# Nanobody mutations at the interface with a DUF669 protein

The target is a DUF669 domain-containing protein from Parcubacteria group bacterium ADurb.Bin216: MSFLNQNFDDVFEPKSVKEGEYQLRVLDAQTKTSAKTGGEYISAKLEIIGEPEAKDINHVMMLPTQNDDLKKKNSRLSAIANFLKACGLDPASTGNIQELIGCTCWAILIEETDPEYGMQNRIRKFVVGR

The starting binder is a nanobody (VHH) of 122 residues: QVQLQESGGGLVQPGGSLRLSCSASGSIFMIIETGWYRQALGKQRELVANIDLDDSTIYIDSVKGRFTISRDNAKNMVYLQMNSLKPEDTAVYFCNAEIILGRGSFGEGNYWGQGTQVTVSS

Modelled complex:
Amino acid sequence: MSFLNQNFDDVFEPKSVKEGEYQLRVLDAQTKTSAKTGGEYISAKLEIIGEPEAKDINHVMMLPTQNDDLKKKNSRLSAIANFLKACGLDPASTGNIQELIGCTCWAILIEETDPEYGMQNRIRKFVVGR
Amino acid sequence: QVQLQESGGGLVQPGGSLRLSCSASGSIFMIIETGWYRQALGKQRELVANIDLDDSTIYIDSVKGRFTISRDNAKNMVYLQMNSLKPEDTAVYFCNAEIILGRGSFGEGNYWGQGTQVTVSS
Repeated sequence: MSFLNQNFDDVFEPKSVKEGEYQLRVLDAQTKTSAKTGGEYISAKLEIIGEPEAKDINHVMMLPTQNDDLKKKNSRLSAIANFLKACGLDPASTGNIQELIGCTCWAILIEETDPEYGMQNRIRKFVVGR
Repeated sequence: QVQLQESGGGLVQPGGSLRLSCSASGSIFMIIETGWYRQALGKQRELVANIDLDDSTIYIDSVKGRFTISRDNAKNMVYLQMNSLKPEDTAVYFCNAEIILGRGSFGEGNYWGQGTQVTVSS
């Protein structure tokens, strides 16, 4: 009997999934400020629907900074807009980033090797309905 | 925990070159921003170069065209190639990074290396 009155025999190690298209649910989303530069970024945590043994996914997107040229600013805004649209939100009328929490979206996932953390998934792109 | 280790500092003649390296180890999911600060004797620490996760770079004016920041995400390494070194580049150089922690963590942190001395003697 464990000191927590729990059975540890069925504990599994979370794993990555093979590259492909998956449905995700947003578990958390925040705007954060870099202590290094003062730049803002969106930090989101997503789960893979239908994959209970899969690791959650962190996704980070930089907001535009005053140092960005027009092309970089557009690229960063476009990435954020695509995430919102994939979650069924209108970028023009979304009031705050927390509106993403609980939304579902489709995305193309890849696997990456981390020297310390092992295999993990990263979002390559969101699937936006057109 | 996350640790940053610098290497590559040393003594060099004016006009010479050095390559600084910073190795990040520990529970790391993603390095959001990373780069180099320097502190000369009797002066405040100043940003030298920064690179973000989109490969956007920032340099202070005094090093533009001479210094190049780069990174290798697979190895969690960041580099500062310093060419055409001048006596005024003499300083302790610090690696700094904003990092999202991996496995078992839900936060980010800002981390500093211990510093490496660069001395450019005339």

The site centers on target strands carrying Y41, N58, V60 and M62, which meet the binder's CDR1 and CDR2. Around them lie the target's K36/T37 loop, a helix bearing R76, and a loop containing E116 and Y117. Numbering is sequential along each chain and follows no antibody scheme, and residues are the binder's unless marked as the target's. All structures and effects on binding are computed, not measured, and may be mistaken.

Each mutant is compared with the parent sequence, meaning the best design up to that point.

## Contacts around target K45, T37 and R76

F106Q replaces a CDR3 phenylalanine that rests against target K45. The mutation is predicted to be tolerated, with no gain, and is not kept. Q106 only grazes target K45 and N58, while I32 picks up a contact with target M62. The aromatic ring appears to contribute little.

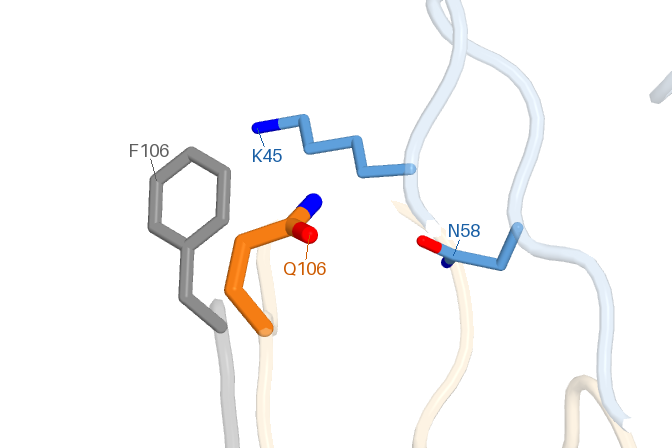
F106Q beside target K45 and N58, with the old side chain in gray, the new one in orange and target residues in blue. Throughout, dashed lines are the polar contacts of just the one model drawn; the discussion ignores those that don't recur across predictions.

I32L, E33Q and D54Q come together. In the parent, I32 lies against target Y41, E33 hydrogen-bonds to target S34 and T37, and D54 forms a salt bridge with target R76. The mutant ranks worse and cannot be placed reliably on the target. Neutralizing two acids with polar partners is a plausible cause, but the three effects cannot be separated.

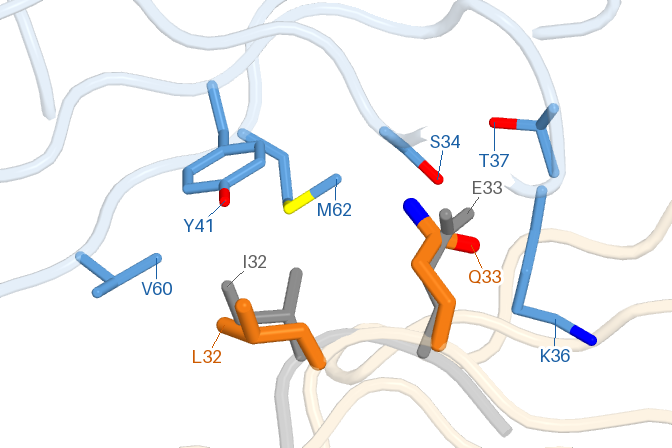
E33Q and I32L with target S34, T37, Y41, V60 and M62.

D54Y, made alone, exchanges the CDR2 partner of target R76 for an aromatic residue. The calculation disfavors it and yields no dependable model of the complex. A bulky, neutral tyrosine cannot form the salt bridge, which suggests that charge pairing matters beside this helix.

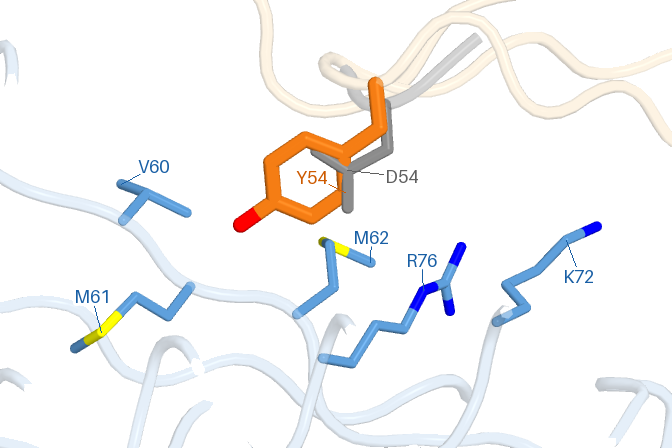
D54Y with target M62, K72 and R76.

## The strands around target N58 and Y41

F29Y adds a hydroxyl to a CDR1 ring that sits against target N58 and Q120. This mutant is predicted to bind far better and becomes the parent sequence. Y29 keeps those contacts, reaches target Y117, and hydrogen-bonds to the backbone of target N58. It also engages target R122 through packing and hydrogen bonds, including a backbone bond. Elsewhere, I32 and E33 gain contact with target M62, and N50 bonds to target K36. The benefit probably comes from the new polar anchoring, particularly at target R122.

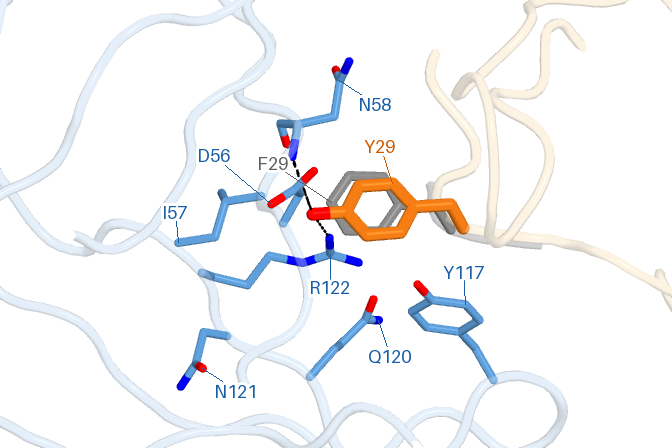
F29Y among target N58, Y117, Q120 and R122.

E98L, R103G and F106G all alter CDR3. E98 touches target S34 and hydrogen-bonds to target Y41 and the backbone of target A35, while R103 and F106 lean on target Y117 and K45, respectively. The combination is expected to help, and all three mutations are carried forward. L98 packs against target Y41, and the glycines make almost no contact. S27 gains a hydrogen bond to target D114 and contacts with target E116 and Y117, although Y29 retains only its backbone bond to target R122. Leucine may suit the target's aromatic ring, and a less bulky CDR3 may let CDR1 settle, but no single mutation can be credited.

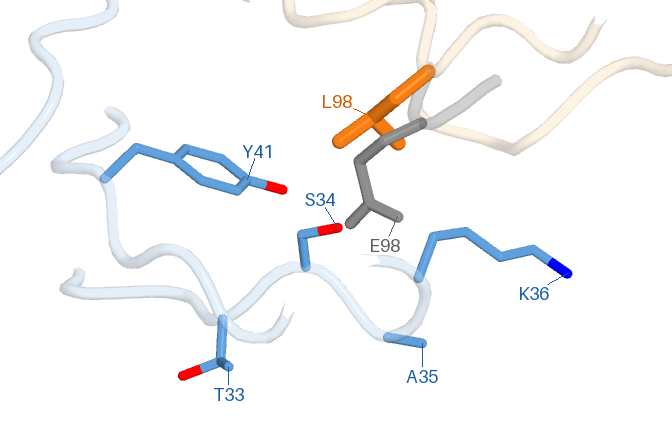
E98L with target S34, A35, K36 and Y41.

## CDR3 along the target surface

S105L enlarges a serine that only brushes target K45. It is predicted to be very damaging, and no reliable binding mode emerges. The serine's slight contact does not explain so large an effect; the loop may have trouble accommodating a bulky hydrophobic group here.

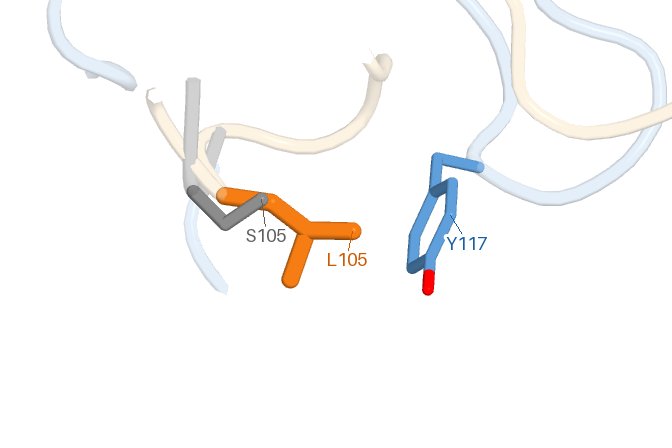
S105L shown with target Y117.

G102A adds a methyl group where the loop passes loosely by target D114, Y117 and Q120. The ranking hardly moves, so glycine stays. A102 packs against target D114 and Y117, while S27 shifts its hydrogen bond from target D114 to E116, and E108 shifts its own from target Y41 to S43. The mutant seems mostly to trade one interaction for another.

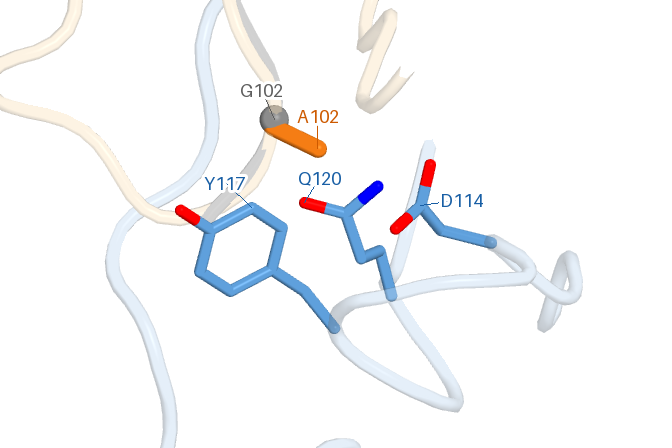
G102A with target D114, Y117 and Q120.

L98I moves the branch point of the side chain lying on target Y41. This mutant is predicted to bind worse. I98 touches target K36 instead, and E108 loses its hydrogen bond to target Y41, though it and N50 gain other contacts. Since the two residues are similarly hydrophobic, shape is the likely difference: leucine branches farther from the backbone and may reach the ring more easily.

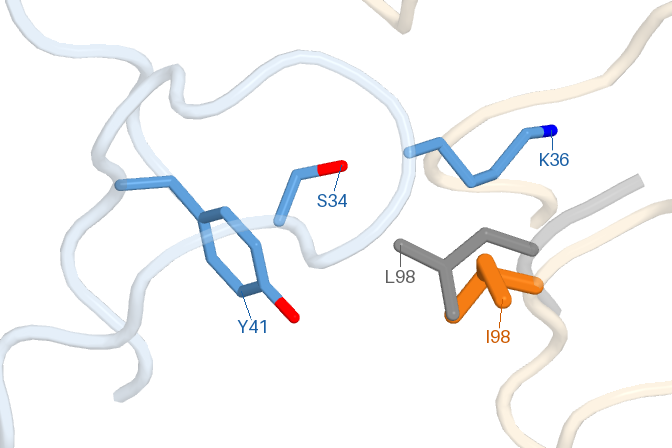
L98I with target S34, K36 and Y41.

## CDR1 and CDR3 near target Q120

Y29F removes the hydroxyl from a residue that now hydrogen-bonds to the backbone of target N58 and N121, packs against target N58 and Q120, and makes a backbone bond with target R122. The calculation is indifferent, and Y29 remains. F29 loses the bonds to target N58 and N121 but keeps the one to target R122, which the starting phenylalanine lacks. In this background the anchor apparently holds without the hydroxyl, so reversing a mutation need not undo its gain.

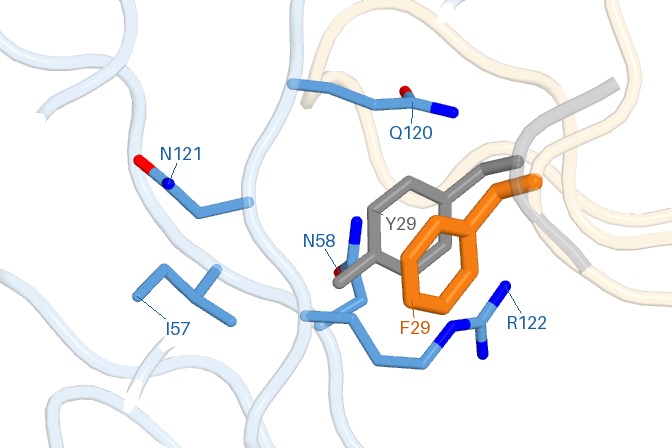
Y29F with target N58, Q120, N121 and R122.

G102S puts a small polar group at the glycine that skims target D114, Y117 and Q120. It ranks level with the parent and is not adopted. S102 hydrogen-bonds to target D114 and Q120 and touches target Y117, but S27 loses its own bond to target D114. That loss, and the cost of taking polar groups out of water, may cancel the gain.

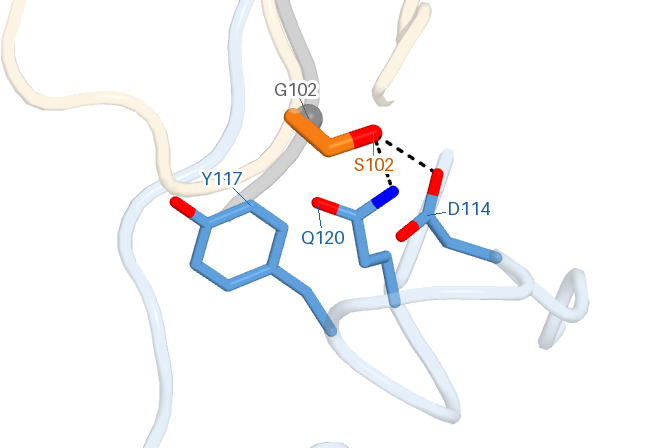
G102S with target D114, Y117 and Q120.

Y29S, I32V and G103V change the tyrosine anchored at target N58, N121 and R122, the isoleucine spanning target Y41 and V60, and a glycine at the fringe of target Y117 and Q120. Together they are predicted to be tolerated, and the parent is unchanged. S29 hydrogen-bonds to target N58 and Q120, with backbone bonds to target Q120 and R122. V32 keeps only target V60, and V103 makes little contact. Position 29 seems able to work without a ring, though gains and losses could be offsetting each other.

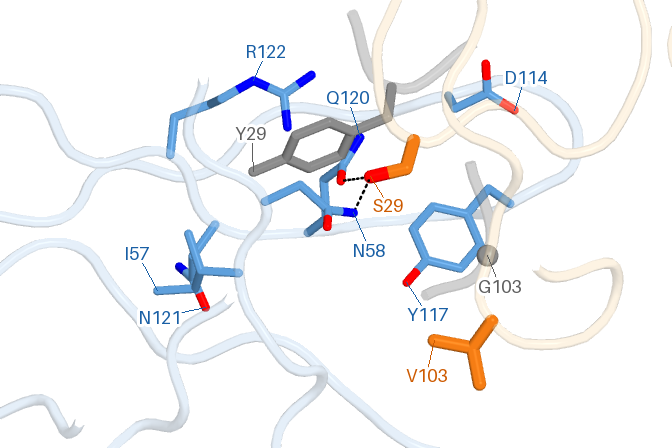
Y29S and G103V with target N58, Y117, Q120 and R122.

## The hydrophobic patch and its charged rim

E33M, L53A and E108W affect all three CDRs. E33 bonds to target S34 and T37, L53 covers target V60 and M62, and E108 has a salt bridge to target K32 and a hydrogen bond to target Y41. The mutant is strongly disfavored by the calculation, and its position on the target is uncertain. Losing two acids and some hydrophobic cover could each contribute.

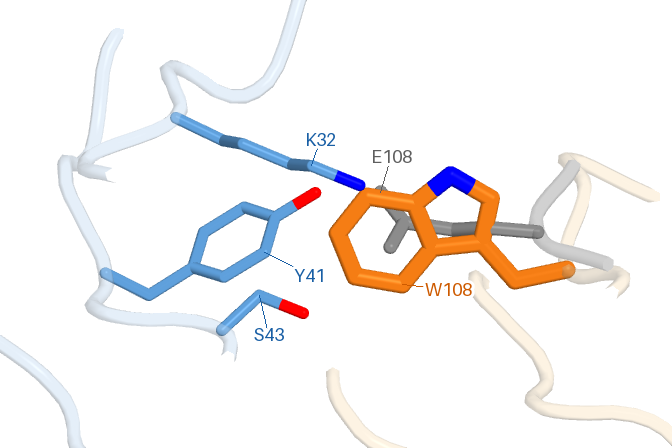
E108W overlaid on the parent's pose, with target K32, Y41 and S43.

G102L and G104L enlarge glycines with only marginal contacts near target Q120, while E108D shortens the acid that meets target K32 and Y41. This set is expected to hurt. L102 reaches target Y117 and Q120, but L104 finds no stable partner. D108 keeps both polar interactions without packing against target Y41, and S27 loses its contacts with target D114 and E116. Crowding in the loop, the shorter acid, or both may be responsible.

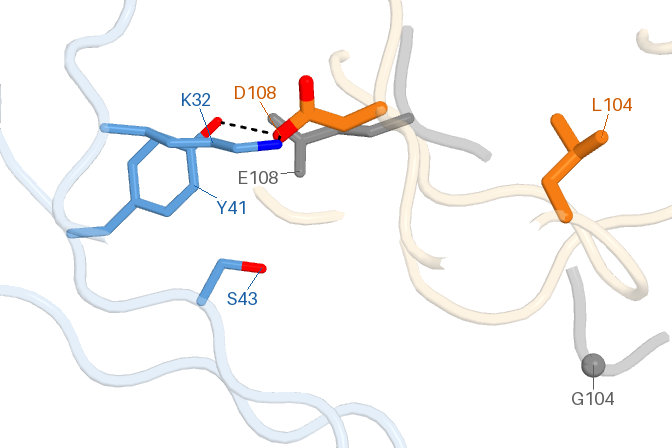
E108D and G104L with target K32, Y41 and S43.

S27P, D54G and G104F replace a serine that contacts target D114, E116 and Y117, the aspartate paired with target R76, and a glycine just within reach of target K45 and Q120. The mutant ranks far worse. Neither P27 nor F104 holds a contact, and G54 retains only a backbone hydrogen bond to target K72. The lost salt bridge fits the other results at position 54, although proline could also distort CDR1.

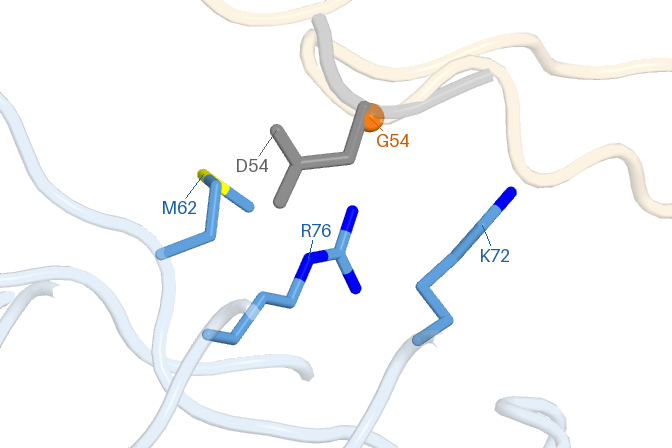
D54G with target M62, K72 and R76.

## CDR1 and its polar surroundings

Y29N puts a compact amide in place of the ring held against target N58 and Q120. It is predicted to be advantageous and enters the parent sequence. N29 hydrogen-bonds to target N58, Q120 and R122, with backbone bonds to the latter two as well. G26 gains a backbone bond to target E116, and framework N76 takes over from S27 in bonding to target D114. An amide both donates and accepts hydrogen bonds, which probably suits this polar patch and restores fuller bonding to target R122.

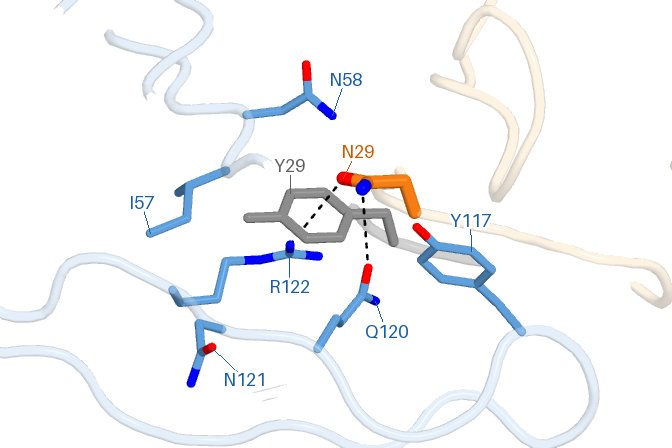
Y29N with target N58, Y117, Q120 and R122.

E33S shortens and neutralizes the glutamate bonded to target S34 and T37. Binding is predicted to be far worse. S33 loses both bonds and only grazes target K36. D54 also loses its backbone bond to target K72, and N110 its contact with target K36. This single mutation suggests that the position needs glutamate's reach, its charge, or both.

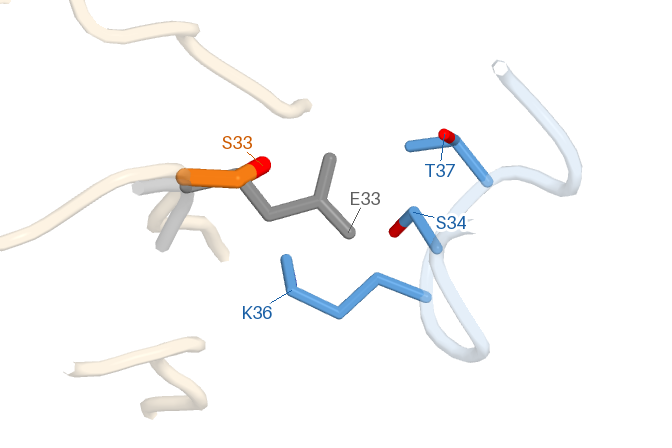
E33S with target S34, K36 and T37.

N29L, S56R and G102I alter the asparagine bonded to target N58, Q120 and R122, a serine lightly touching target D68 and R76, and the glycine near target Y117. The calculation strongly disfavors the mutant and gives no trustworthy complex. Leucine cannot reproduce the amide's hydrogen bonds, arginine may be repelled by target R76, and isoleucine may crowd CDR3, but their shares are unknown.

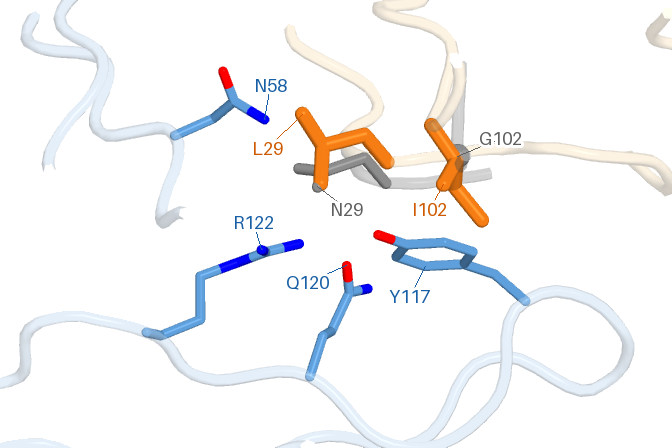
N29L and G102I overlaid on the parent's pose, with target N58, Y117, Q120 and R122.

## The interface as a whole

The best design carries F29N (by way of tyrosine), E98L, R103G and F106G. It is predicted to bind far better than the starting nanobody, and its interface is modelled with confidence.

Its sequence is: QVQLQESGGGLVQPGGSLRLSCSASGSINMIIETGWYRQALGKQRELVANIDLDDSTIYIDSVKGRFTISRDNAKNMVYLQMNSLKPEDTAVYFCNALIILGGGSGGEGNYWGQGTQVTVSS

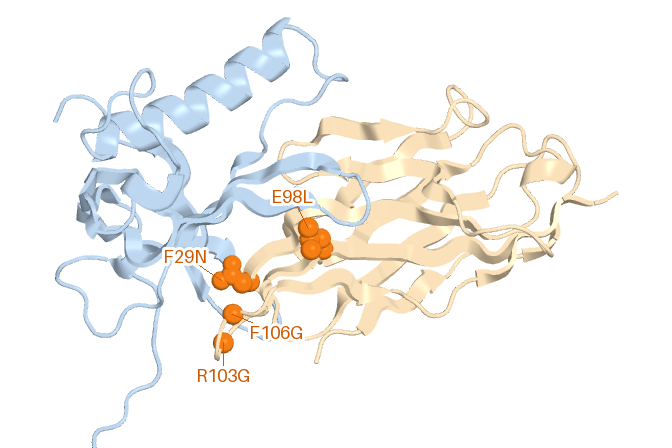
The whole final complex, with the target in pale blue, the binder in pale orange and side chains that differ from the start as orange spheres.

The predictions favor a binder that combines polar anchors with well-fitted hydrophobic contacts. Position 29 does best as an asparagine bonding to target N58, Q120 and R122, and position 33 as a glutamate reaching target S34 and T37. Leucine is preferred to isoleucine at position 98, against target Y41. M30, I32 and L53 cover the patch around target V60 and M62, though none is tested alone.

Acids are favored opposite the target's basic residues: D52 and D54 at target R76, D54 also at target K72, and E108 at target K32. Of these, only D54 has the support of a single mutation.

The tip of CDR3 can stay small, since added contacts at position 102 bring no predicted gain and large side chains at 103 and 106 appear dispensable. The calculation argues against shortening E33 to serine, removing the charge at 54, or placing leucine at 105. Bulk at 104 and proline at 27 are also suspect, although both appear only in combination with other mutations.